Editing a nanobody against an Oligoflexus response regulator

Target sequence: MGRILAVDDSEVILAELQTILKKDGHEVFVAPNGAAGVAMAQQVAPLDVIITDFNMPEMNGVELTQAIKKDSRFSQTSIVMLTTENSTELRKQGLDAGVRVWIVKPVHGESLCKVIGKLLKPKAA

Starting nanobody: QVQLVESGGGLVQAGGSLRLSCAASGRTSSIQLMGWFRQAQGKEREFVATIDLLNGKTYYTNSVKGRFTISRDDATNTVYLQMNSLKPEDTAIYYCAASDFFIAGLLTTAAGYDYWGQGTQVTVSS

The target was a response regulator from Oligoflexus sp., possibly just one domain of it. The nanobody's CDR3 lay along the target strand from Val101 to Val104, with target Arg91 and Leu95 on one side and the helix bearing Ser111, Val115 and Lys118 on the other. CDR1 and CDR2 both reached target Arg91. Numbering is sequential along each chain, with no antibody scheme. All structures and binding effects described here are computed predictions, not measurements.

1. Binder Phe102 to Tyr and Ile103 to Met, both in CDR3, left the ranking essentially unchanged. Tyr102 kept the packing against target Arg91 and Leu95 and the backbone pairing with target Trp102. The longer Met103 still touched target Val101 and also reached Lys118 and Leu119, to no evident benefit. The starting design remained the current lead.

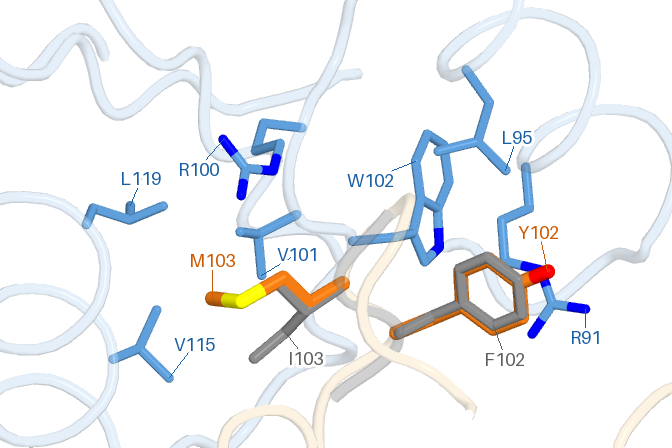
Phe102 to Tyr and Ile103 to Met near target Arg91, Leu95 and Val101, with old side chains gray, new ones orange and target residues blue. The close-ups each come from a single predicted structure, whose polar contacts are dashed; the text counts only contacts that most of the models share.

2. Binder Gln32 to Trp in CDR1, with Ala104 to Tyr in CDR3, ranked lower. Gln32 had hydrogen bonded to target Arg91 and the backbone of target Trp102, whereas the indole only packed against target Arg91 and Val104. Tyr104 reached target Leu95 but lost the backbone-to-backbone bond with Arg100. Binder Phe102 also lost its packing and strand pairing, suggesting that the added bulk displaced CDR3.

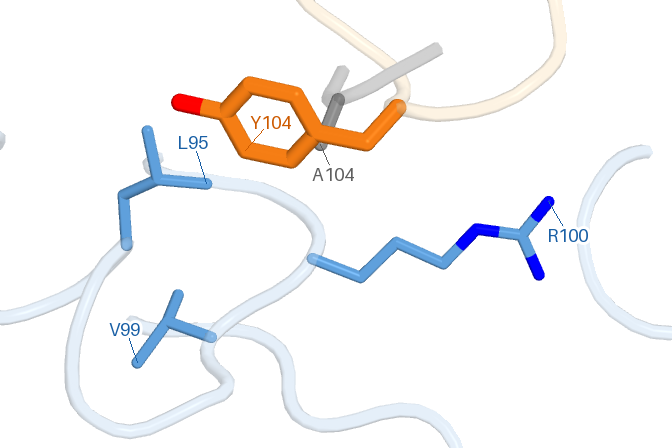
Ala104 to Tyr beside target Leu95, Val99 and Arg100.

3. Binder Asn55 to Thr in CDR2 and Phe101 to Leu in CDR3 ranked far lower, and the mutant could not be placed reliably on the target. Asn55 had only grazed target Thr88 and Arg91, while Phe101 had covered target Ile103, Val107, Ser111 and Val115. Leucine may have fitted that largely hydrophobic patch poorly, but neither edit was tested alone.

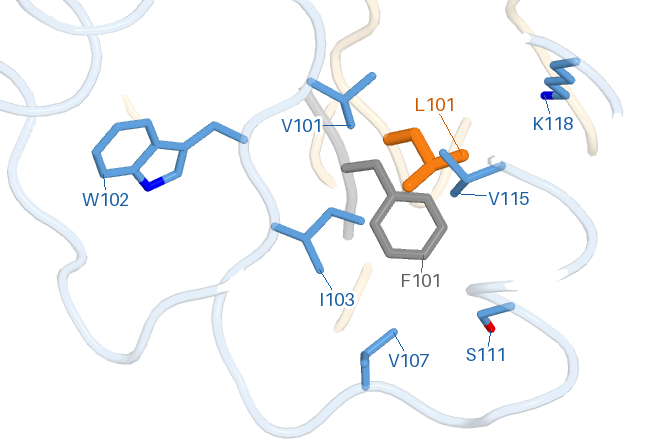
Phe101 to Leu among target Ile103, Val107, Ser111 and Val115.

4. Binder Gln32 to Ile and Ala111 to Lys weakened predicted binding. Isoleucine could not make the glutamine's hydrogen bonds and scarcely met target Arg91 or Trp102. In CDR3, Lys111 kept a backbone hydrogen bond to target Lys118 but brought a positive charge close to target Lys121. Lost polar bonds and charge repulsion were both plausible costs.

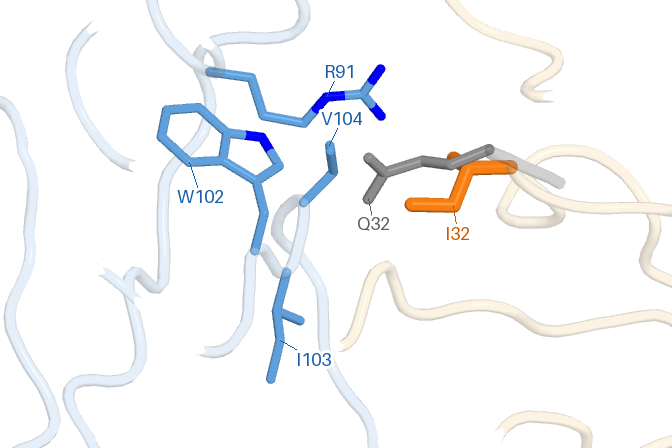
Gln32 to Ile near target Arg91, Trp102 and Val104.

5. With binder Phe101 to Thr and Tyr113 to Asp, both in CDR3, the mutant ranked level with the current lead and was not kept. Thr101 retained only target Ile103 from the ring's patch, Asp113 merely brushed target Lys114, and binder Asp114 lost its salt bridge to target Lys118. New CDR1 contacts with target Asn86 and Val104 may have compensated. A ring at binder position 101 was therefore not indispensable.

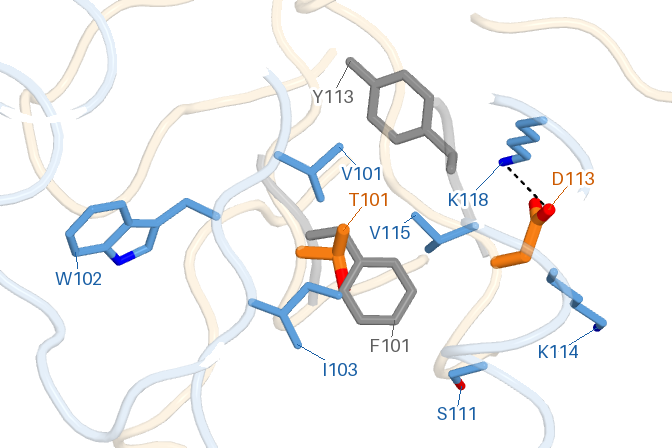
Phe101 to Thr and Tyr113 to Asp, shown with target Ile103, Lys114, Val115 and Lys118.

6. Binder Asn55 to Asp and Phe101 to Tyr made no appreciable difference to predicted binding. Asp55 packed against target Thr88 and formed a salt bridge with Arg91. Tyr101 hydrogen bonded to target Lys118 and kept Ile103 and Val115, but no longer packed against Val107 or Ser111. The new polar contacts brought no net gain, and the current lead stood.

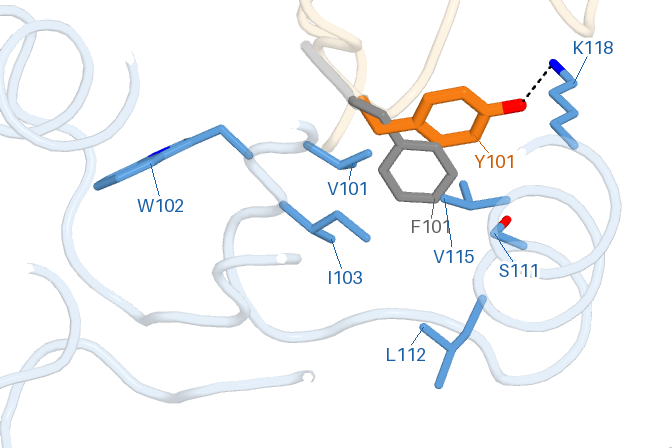
Phe101 to Tyr near target Ile103, Val115 and Lys118.

7. Binder Gln32 to Trp, Ile103 to Glu and Asp114 to Trp ranked far lower and gave no dependable model of the complex. The edits removed the side chains that had hydrogen bonded to target Arg91, packed against target Val101 and formed a salt bridge with target Lys118, respectively. A carboxylate beside a valine was probably unfavorable, though the blame could not be divided.

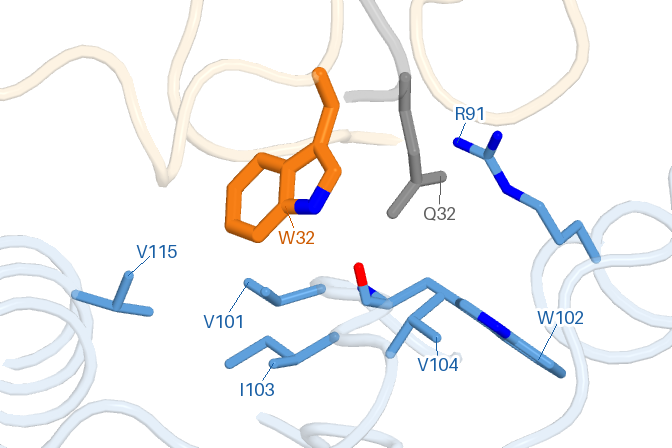
Gln32 to Trp near target Arg91, Trp102 and Val104.

8. Binder Phe101 to Tyr and Leu106 to Glu, both in CDR3, ranked higher. Tyr101 packed against target Val101, Ile103, Ser111 and Val115 and hydrogen bonded to Lys118, suiting a hydrophobic patch with a polar rim. Leu106 had hardly reached target Arg100, but Glu106 formed a salt bridge with it. Binder Asp100 also gained a hydrogen bond to target Ser111. Since Tyr101 had brought no gain in mutant 6, its partner edit may have mattered. This pair was carried forward as the current lead.

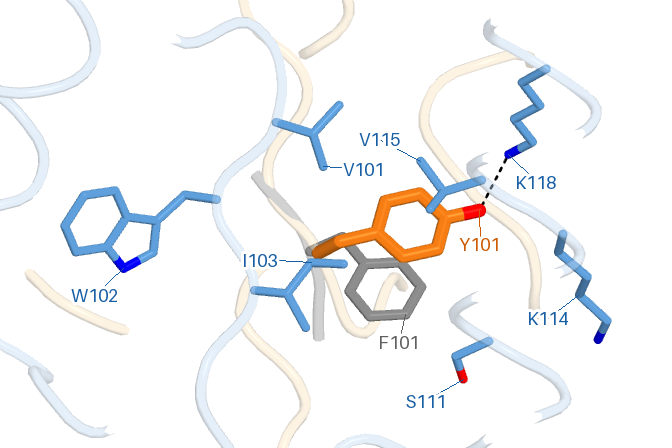
Phe101 to Tyr among target Val101, Ile103, Ser111, Val115 and Lys118.

9. Predicted binding was much stronger with binder Ser30 to Asn, Ala111 to Glu and Asp114 to Asn. In CDR1, Ser30 had made no lasting contact, whereas the longer Asn30 hydrogen bonded to the backbone of target Val104 and Pro106 and packed against Val104. Glu111 kept the backbone bond to target Lys118, and its charge plausibly suited this lysine-rich helix better than the lysine of mutant 4. Asn114 exchanged the salt bridge with target Lys118 for a hydrogen bond to target Ser111. No edit was isolated, and all three entered the current lead.

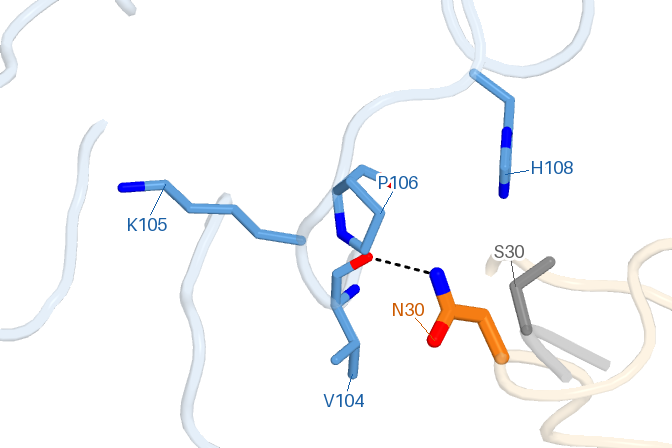
Ser30 to Asn beside target Val104, Lys105, Pro106 and His108.

10. Binder Leu107 to Ala and Tyr113 to Gln, both in CDR3, ranked higher and became part of the current lead. Position 107 had no steady target contact before or after, and Gln113 made the same backbone hydrogen bond to target Lys118 as the tyrosine had. The edited residues' contacts thus did not explain the gain. Binder Asn114 acquired a hydrogen bond to target Lys114, perhaps because the loop settled differently.

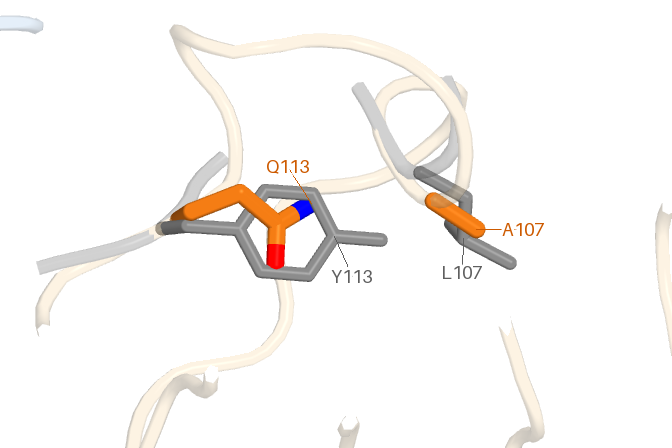
Tyr113 to Gln and Leu107 to Ala, with no target residue near enough to be drawn.

11. Binder Leu54 to Phe, Tyr101 to His and Ile103 to Asn ranked far below the current lead. In CDR2, Phe54 added packing against target Asn86, Ser87 and Thr88. However, His101 lost target Ile103, Ser111 and the bond to Lys118, while Asn103 lost target Val115. Binder Ala104 also lost its pairing with target Arg100, and binder Asn30 its bond to target Pro106. Smaller or more polar side chains over the hydrophobic patch probably loosened the wider interface.

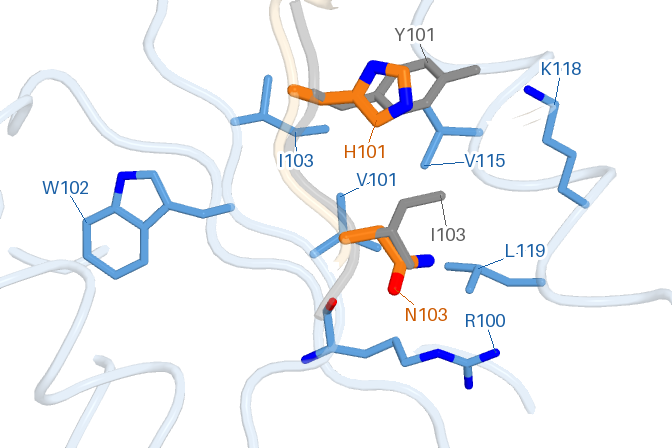
Tyr101 to His and Ile103 to Asn near target Val101, Ile103, Val115 and Lys118.

12. Binder Asp52 to Tyr, Tyr101 to Asp and Ile103 to Pro made predicted binding far weaker, with no trustworthy pose. Tyr52 could not replace the CDR2 salt bridge to target Arg91. Asp101 put a charge where a ring had covered target Ile103 and Val115, and proline would have constrained the backbone between the strand-pairing binder residues Phe102 and Ala104. Any of these could have contributed.

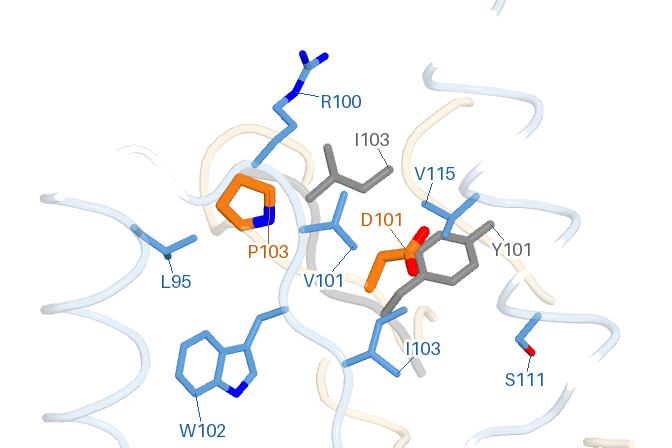
Tyr101 to Asp and Ile103 to Pro, overlaid on the earlier design's pose near target Val101, Ile103 and Val115.

13. The mutant carrying binder Asp100 to Tyr and Phe102 to Tyr ranked far lower. Tyr102 preserved the phenylalanine's contacts, as in mutant 1, so suspicion fell more on position 100. There, Tyr100 gave up the hydrogen bond to target Ser111, paired with the backbone of target Val104 and packed against Pro106 and His108. It apparently intruded on CDR1: binder Arg27 lost target His108, and binder Asn30 traded its bonds to target Val104 and Pro106 for one to Lys105.

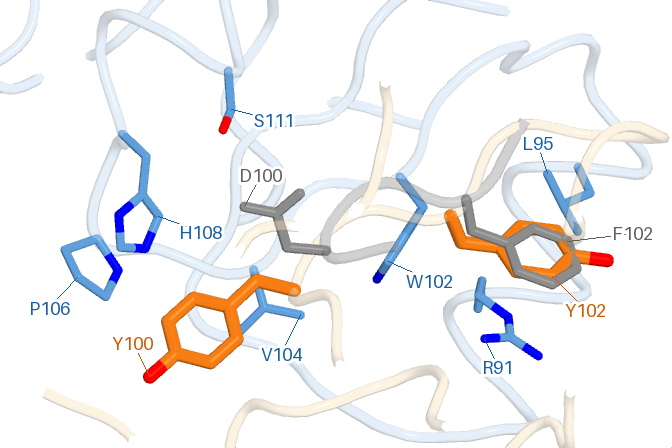
Phe102 to Tyr and Asp100 to Tyr, shown with target Arg91, Leu95, Val104, Pro106 and His108.

14. Binder Leu54 to Val, Asn55 to Asp and Ala104 to Pro sharply weakened predicted binding. Val54 kept its contacts with target Thr88 and Arg91, and Asp55 again formed a salt bridge with Arg91. Pro104, which has no backbone NH, lost the pairing with target Arg100 and packed against Leu95 instead. Binder Tyr101 lost target Ile103 and Lys118, and binder Ile103 lost target Val115, so disruption of CDR3 seemed the likeliest cause.

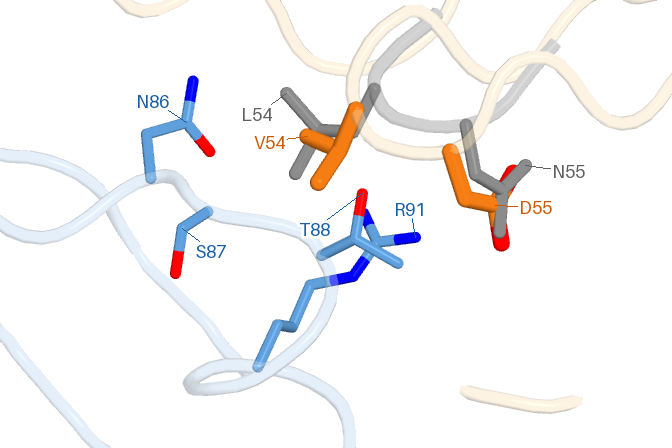
Leu54 to Val and Asn55 to Asp beside target Asn86, Thr88 and Arg91.

15. Binder Asp100 to Glu, Ile103 to Leu and Ala104 to Gly ranked far lower. Glu100 still bonded to target Ser111. Leu103 kept target Val101 but lost Val115, and Gly104 kept the backbone pairing with target Arg100 but no longer packed against it. Binder Asn114 lost its bond to target Lys114. These modest losses did not fully explain so large a drop, although glycine may also have made the loop more flexible.

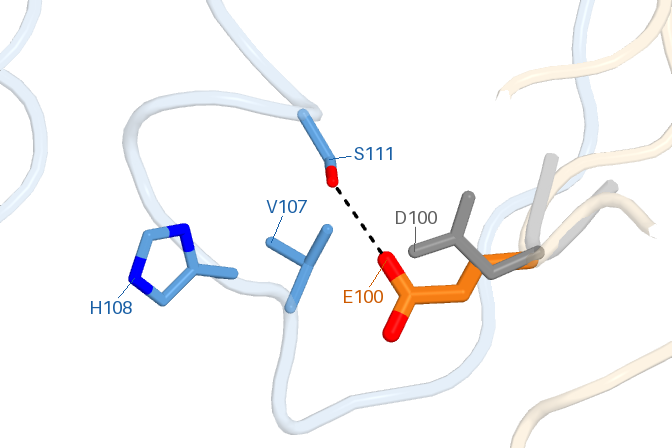
Asp100 to Glu near target Val107, His108 and Ser111.

Mutant 10 was the best design overall, ranking far above the start with a confidently predicted interface. It carried binder Ser30 to Asn, Phe101 to Tyr, Leu106 to Glu, Leu107 to Ala, Ala111 to Glu, Tyr113 to Gln and Asp114 to Asn. The Glu106 salt bridge seen in mutant 8 was not among its final contacts.

Final nanobody: QVQLVESGGGLVQAGGSLRLSCAASGRTSNIQLMGWFRQAQGKEREFVATIDLLNGKTYYTNSVKGRFTISRDDATNTVYLQMNSLKPEDTAIYYCAASDYFIAGEATTAEGQNYWGQGTQVTVSS

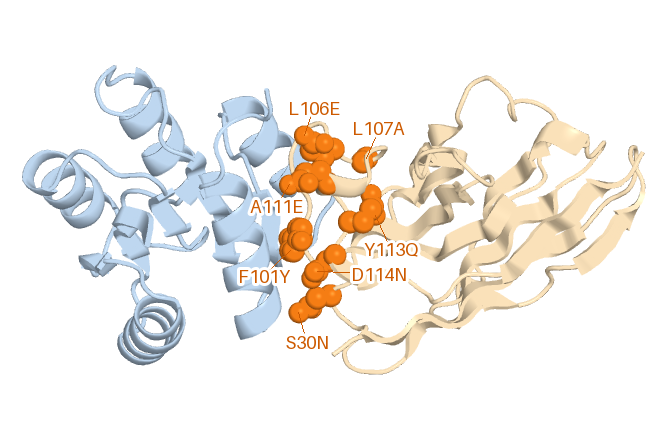
The whole final complex, with the target pale blue, the binder pale orange and side chains that differ from the start as orange spheres.

The predictions favored a binder whose CDR3 paired with the target backbone at Arg100 and Trp102. Binder position 102 suited an aromatic ring against target Arg91 and Leu95, and position 104 suited alanine. Tyrosine at binder 101 and isoleucine at 103 covered the hydrophobic patch of target Val101, Ile103 and Val115, with the tyrosine also bonding to Lys118.

Around this core, the predictions favored polar side chains: binder Gln32 and Asp52 at target Arg91, Asn30 at the backbone of target Val104 and Pro106, and Asp100 and Asn114 at target Ser111. The lysine-rich target helix suited neutral polar or acidic neighbors.

Lower-ranked mutants suggested avoiding hydrophobic replacements for binder Gln32, bulk at 100, bulk, proline or glycine at 104, acidic residues at 101 or 103, and positive charge at 111. Because edits always came in groups, these preferences remain inferences, and extra contacts alone did not ensure stronger predicted binding.